# Refining a helical minibinder against a MoaD/ThiS family protein

The target is a MoaD/ThiS family protein from a Candidatus Bathyarchaeota archaeon: MEVYVKFFSSLARQAGRQRIMEFKEGITLADAVEDIFRTLKRGKLRLIDERSTLSYVKVFHNGKIADGKSVLRDGDETAFYPPISGG

The starting binder has 69 residues: HNRRERFRRIIRRILREALREIRRAGGDKKAIREILQKAIERVFEAAGGNPDDLIDRAVDAFQAIAAAV

In silico complex, binder last:
Amino acid sequence: MEVYVKFFSSLARQAGRQRIMEFKEGITLADAVEDIFRTLKRGKLRLIDERSTLSYVKVFHNGKIADGKSVLRDGDETAFYPPISGG
Amino acid sequence: HNRRERFRRIIRRILREALREIRRAGGDKKAIREILQKAIERVFEAAGGNPDDLIDRAVDAFQAIAAAV
Repeated sequence: MEVYVKFFSSLARQAGRQRIMEFKEGITLADAVEDIFRTLKRGKLRLIDERSTLSYVKVFHNGKIADGKSVLRDGDETAFYPPISGG
Repeated sequence: HNRRERFRRIIRRILREALREIRRAGGDKKAIREILQKAIERVFEAAGGNPDDLIDRAVDAFQAIAAAV
């Protein structure tokens, strides 16, 4: 199935605005996020460290904040932006 | 064009409301971060396929406000 993967703010500057990525049917958002950023790390993107990606970036699924347990469906949209920093 | 302008007005409203809440927060950095986080969520909820460049500008503005406090 195909999912639209969008990046905003500083993430877009490093990863580009949008990609279409393929995932197996029934994948959870958490697993998809790990695959997305693993693919980006194979490129030249160095934004995300080695810790859990989902705890580090903010993710929207079809326009709503996501908790990682959502199951992705064909044509879904995910959007990523960096967290508000503590200072 | 009307769609972009409507979304721009929504973003301005969200920003004004967030700034009022920040003023009431009295320098409480944790509360200000929560206000700005919620403001970003409201922009994404309102986007509905709207221009990504306007979302970027809004997110960048909220991040800059957070960095200033």

The site spans a strand surface where target F8, F60, A79 and Y81 offer a largely nonpolar face, and a loop near the target's C terminus that runs from P82 to G86. Target K6, R13 and R17 add positive charge. The binder meets these features with its second and third helices and the loop between them.

All structures and outcomes here are computed, with nothing measured in a lab. Each mutant is made from the running best, the top design up to that point, and is compared with it.

## Helix 2 and the target's terminal loop

When Q37N/E45L is modeled, the complex with the target is stabilized. On binder helix 2, Q37 hydrogen bonds to target Y81, whereas the shorter N37 bonds to the backbone of target I84 and rests against that residue. Binder E45 only grazes target G63, but L45 lies against target F60, a natural partner for a nonpolar side chain. Either swap could account for the gain, and both are carried forward.

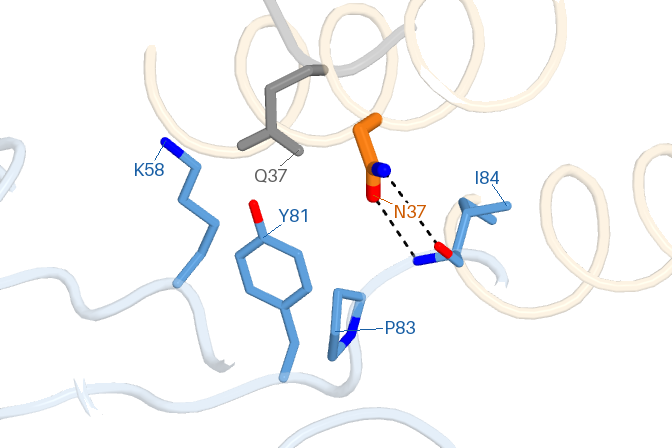
The Q37N swap near target K58, Y81, P83 and I84, with the old side chain gray, the new one orange and target residues blue. In every panel, a dashed line is a polar contact in that particular model; the discussion ignores those that don't recur across predictions.

With Q63F, the binder is predicted to hold the target about as strongly as before. Binder Q63, on helix 3, hydrogen bonds to the backbone of target P82 and P83 and touches target I84. Phenylalanine cannot make those bonds but packs against the same residues, so the trade may roughly cancel in this setting. The running best keeps Q63.

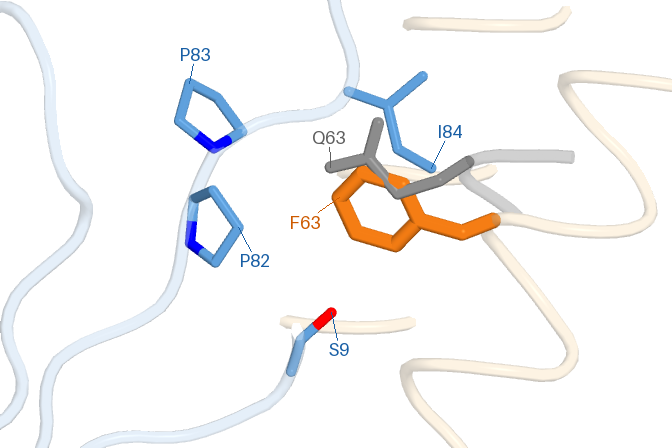
The Q63F swap beside target S9, P82, P83 and I84.

## Helices 2 and 3 over the strands

When D56H is introduced into the running best, predicted binding improves. On binder helix 3, D56 forms a salt bridge with target R17 and a hydrogen bond to the backbone of target S9. H56 instead lies against target F8 and R17, while binder F44 gains contact with target A79 and binder V59 leaves target S9. A flat ring may suit the aromatic and arginine surfaces here better than a carboxylate does. The swap is kept.

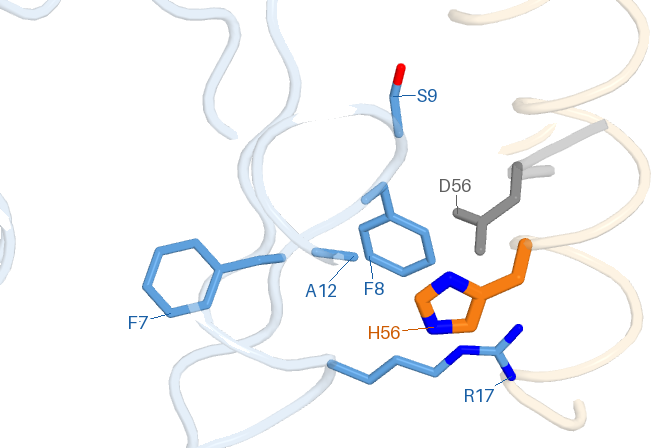
The D56H swap among target F7, F8, S9, A12 and R17.

For E41Q, the computed change in binding is a decrease. Binder E41, on helix 2, rests on target F60 and forms a salt bridge with target K58. Q41 still touches target F60 and reaches target I65, but its neutral amide cannot keep the salt bridge. Losing the negative charge is a plausible cause, and E41 stays.

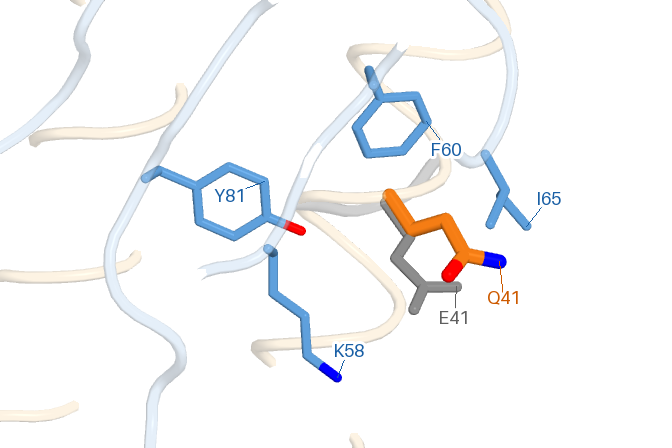
The E41Q swap with target K58, F60, I65 and Y81.

Relative to the running best, F44W/F62M is predicted to strongly disfavor complex formation. Binder F44 sits among target F8, F60, A79 and Y81, while binder F62 only brushes target I84. The mutant cannot be placed reliably on the target, so its contacts are unknown. Tryptophan may be too bulky for the space, although the pair does not isolate that effect. Neither swap is kept.

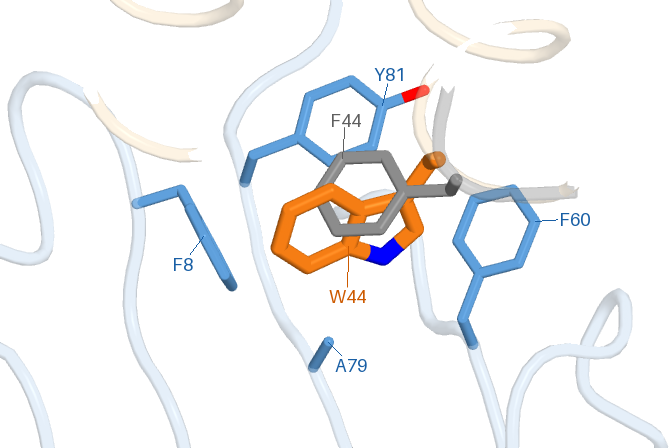
The F44W swap, overlaid on the earlier design's pose, with target F8, F60, A79 and Y81.

When L45V/H56R is modeled, the complex is greatly destabilized. Binder L45 reaches target F60, but the shorter V45 merely skims target G63. Binder R56 keeps the histidine's contacts with target F8 and R17 and adds hydrogen bonds to the backbone of target F7 and R17, yet it puts a positive charge beside that arginine. Repulsion, lost packing or both may outweigh the new bonds, and the mutant is dropped.

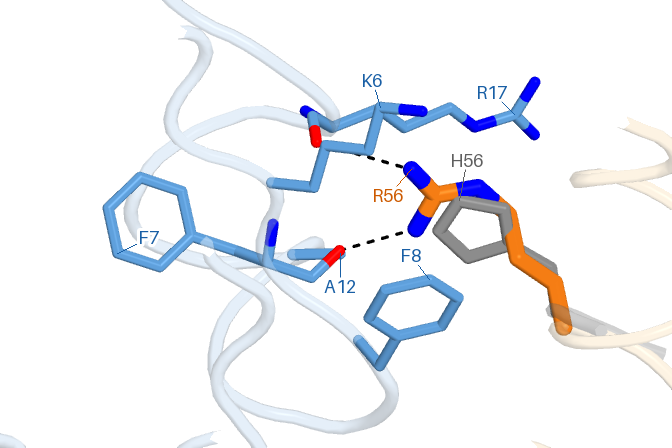
The H56R swap near target K6, F7, F8, A12 and R17.

## Helix 3 at the target's prolines

If the running best now receives Q63F, it is expected to bind more strongly. In this background, binder Q63 touches target S9 and I84 and bonds to the backbone of target P82, but no longer to that of P83. F63 spreads its ring across target S9, P82, P83 and I84, and proline rings are good partners for an aromatic face.

This swap made little difference earlier, and only D56H separates the two backgrounds. Perhaps the glutamine now has less to lose, which shows why a neutral swap can deserve another try after the interface changes. F63 joins the running best.

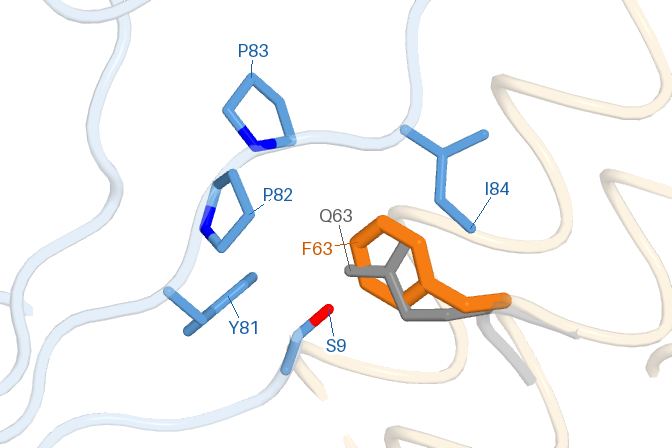
The Q63F swap with target S9, Y81, P82, P83 and I84.

## The aromatic face of the strands

Introducing E41R/F44H sharply weakens predicted binding. In the running best, binder E41 leans on target F60, and binder F44 sits amid the target's aromatic rings. The mutant has no dependable bound arrangement. Reversing the charge at position 41 and placing a smaller, more polar ring at 44 could each be costly, and both are discarded.

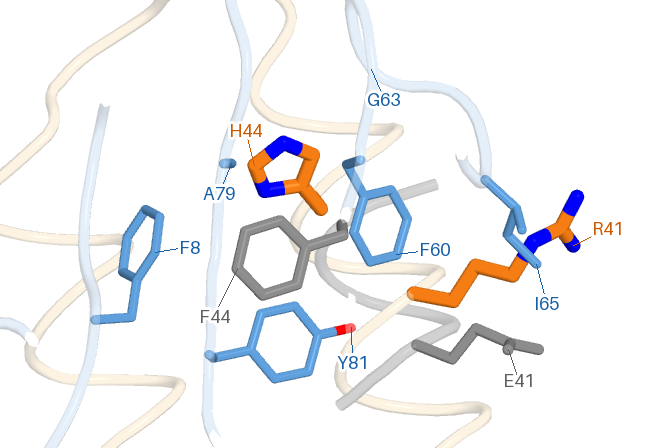
The E41R/F44H swaps with target F8, F60, G63, I65, A79 and Y81.

For F44A/I55V, the computed effect is a large drop in binding. Binder F44 and I55 both touch target F8, with F44 also covering target F60, A79 and Y81. Both swaps remove nonpolar bulk, which probably leaves this face poorly covered, though the predicted complex is too uncertain to show it. The running best stands.

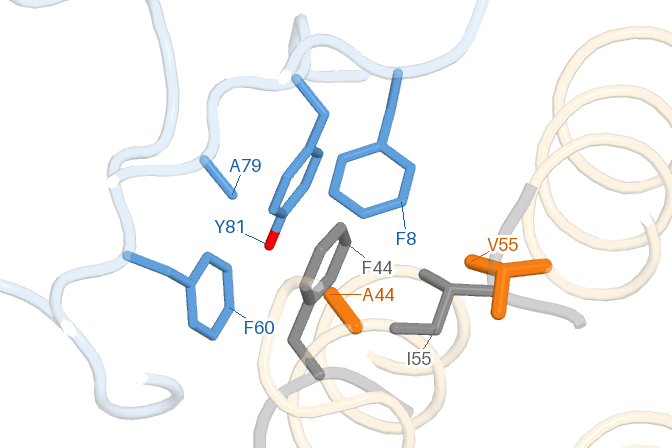
The F44A/I55V swaps facing target F8, F60, A79 and Y81.

Compared with the running best, I55K/D60E appears in the prediction to disfavor the complex severely. Binder I55 rests on target F8, while binder D60 hardly meets target S9. No trustworthy placement emerges for the mutant. A charged lysine may be ill suited to the surface of target F8, but a contribution from D60E cannot be excluded. Neither is retained.

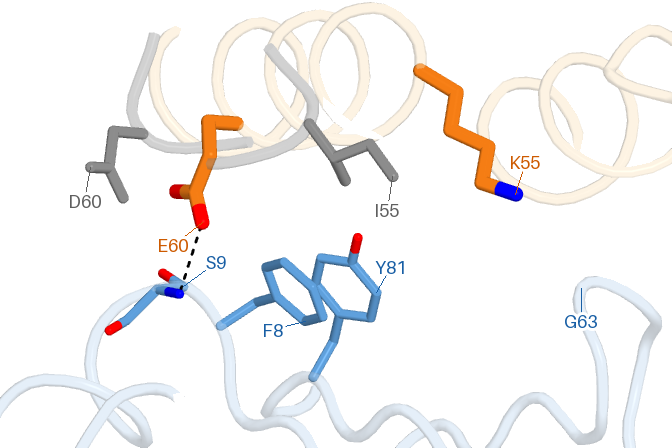
The I55K/D60E swaps with target F8, S9, G63 and Y81.

When F44A is modeled alone, the complex is greatly destabilized. Again the binder's position is uncertain, but this time the cause is a single swap. A methyl group presumably cannot span target F8, F60, A79 and Y81 as the phenyl ring does. This loss would suffice to explain the F44A/I55V result, leaving the effect of I55V unknown. Binder F44 stays.

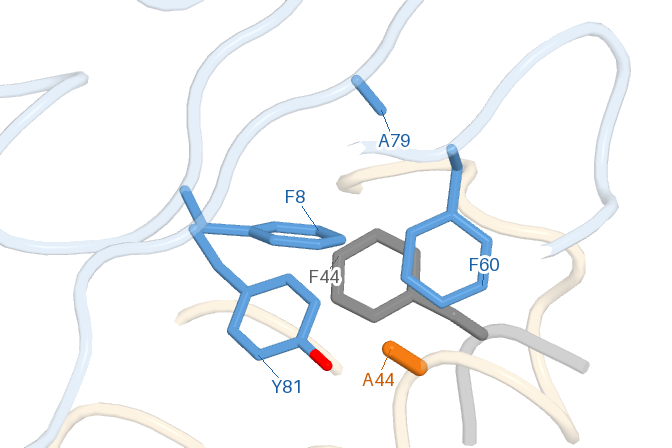
The F44A swap among target F8, F60, A79 and Y81.

## Between the strands and the terminal loop

With F44K/F63N, the binder is expected to hold the target far less strongly. Binder F44 covers the strands, and binder F63 covers target S9 and P82 through I84. Replacing these rings with a charged chain and a small amide likely undermines both patches, although there is no reliable complex to inspect. The mutant is set aside.

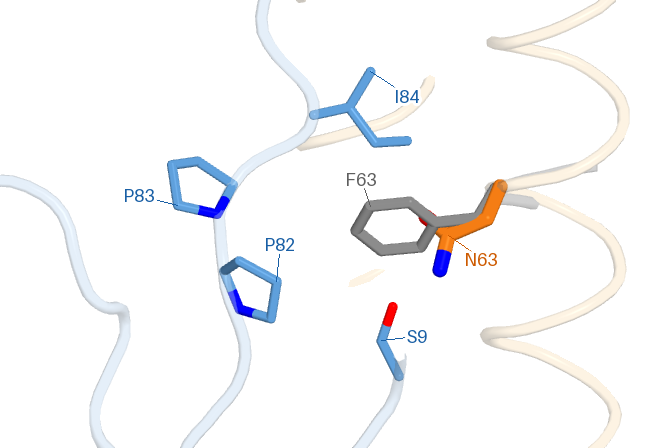
The F63N swap, overlaid on the earlier design's pose, with target S9, P82, P83 and I84.

When I40V/E41Y enters the running best, modeled binding weakens. Binder I40 bridges target Y81 and I84, whereas V40 reaches only Y81, and binder L36 also loses touch with target I84. Binder Y41 keeps the glutamate's contact with target F60 and adds target I65, much as Q41 does. Thinner packing around target I84, the missing charge or both may be responsible. Neither swap is kept.

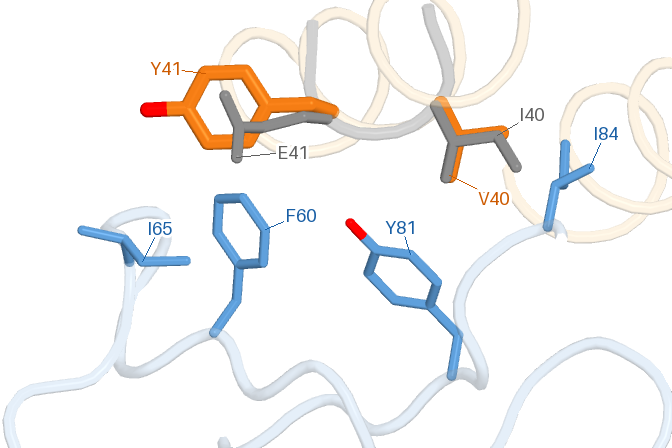
The I40V/E41Y swaps beside target F60, I65, Y81 and I84.

The predicted change in binding for L36I is a decrease. Either side chain at this helix 2 position touches target I84, while binder F63 gains target Y81 and loses target P83. These contacts do not clearly explain the result, though isoleucine branches closer to the backbone and generally suits a helix less well. Binder L36 remains.

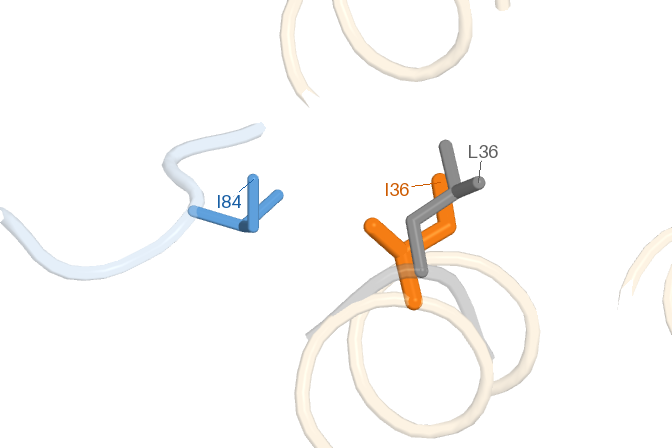
The L36I swap next to target I84.

## The binder's N terminus and the start of helix 3

Relative to the running best, H1P/I55T is predicted to favor complex formation. Binder position 1 makes no consistent target contact as either histidine or proline, and T55 touches target F8 just as I55 does. The difference appears in the binder's connecting loop: D52 loses its salt bridge to target K6, while P51 settles against target K6 and F8 and hydrogen bonds to that lysine through its own backbone. The smaller threonine may allow this shift, but neither swap is tested alone. Both are carried forward.

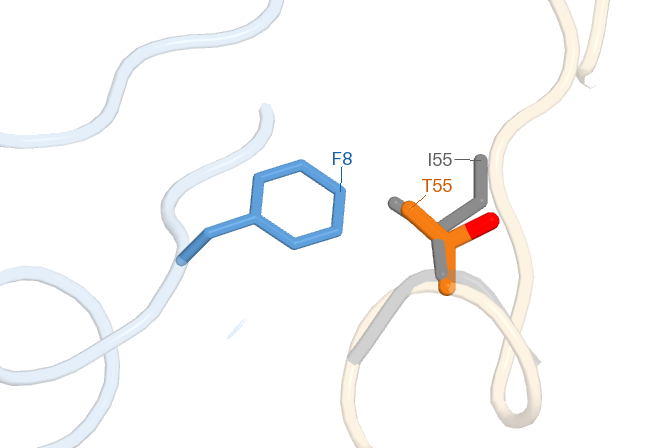
The I55T swap next to target F8.

## Along the target's tail

When R33S/F63L is modeled, the complex is strongly destabilized. Binder R33 lies along target I84, S85 and G86, and binder F63 covers target S9 and the stretch from P82 to I84. The prediction offers no convincing placement for the mutant. Serine lacks arginine's reach and leucine lacks a flat aromatic face, so either could loosen the hold on this loop. Both are rejected.

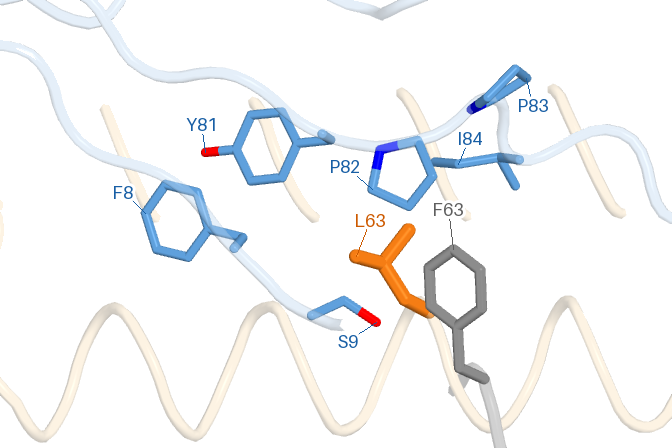
The F63L swap with target F8, S9, Y81, P82, P83 and I84.

## The whole interface

The best design overall carries H1P/Q37N/E45L/I55T/D56H/Q63F. Its complex is modeled with confidence, and it is predicted to bind far better than the starting binder.

Its sequence is: PNRRERFRRIIRRILREALREIRRAGGDKKAIREILNKAIERVFLAAGGNPDDLTHRAVDAFFAIAAAV

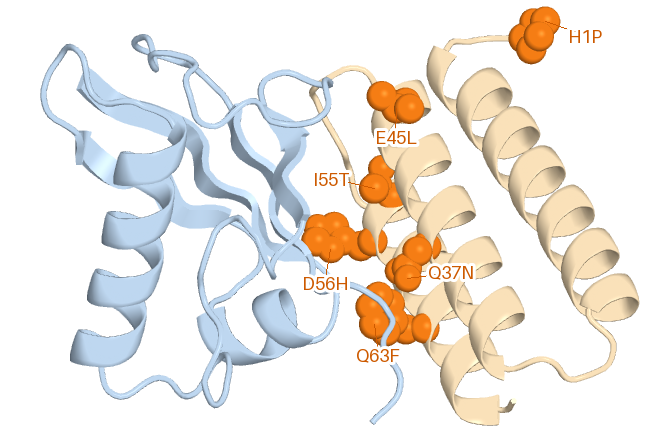
The final complex, with the target pale blue, the binder pale orange and side chains that differ from the start shown as orange spheres.

The predictions favor a binder that covers both the aromatic strand face and the terminal loop. On the strands, they favor phenylalanine at binder position 44: alanine alone is very costly, and every paired mutant that replaces the ring also fares far worse. Leucine at 45 and glutamate at 41 support it against target F60. On the loop, they favor an aromatic ring at binder position 63, once H56 is present, and leucine over isoleucine at 36. Binder R33, N37 and I40 complete the contacts around target I84, though their separate contributions are untested.

Near target F8 and R17, the predictions prefer histidine to aspartate at binder position 56 and accommodate a small, neutral threonine at 55. They argue against removing the negative charge at 41. Less directly, because the evidence comes from paired swaps, they also argue against positive charge at binder positions 55 and 56 and against shortening the side chains at 33, 40, 45 and 63.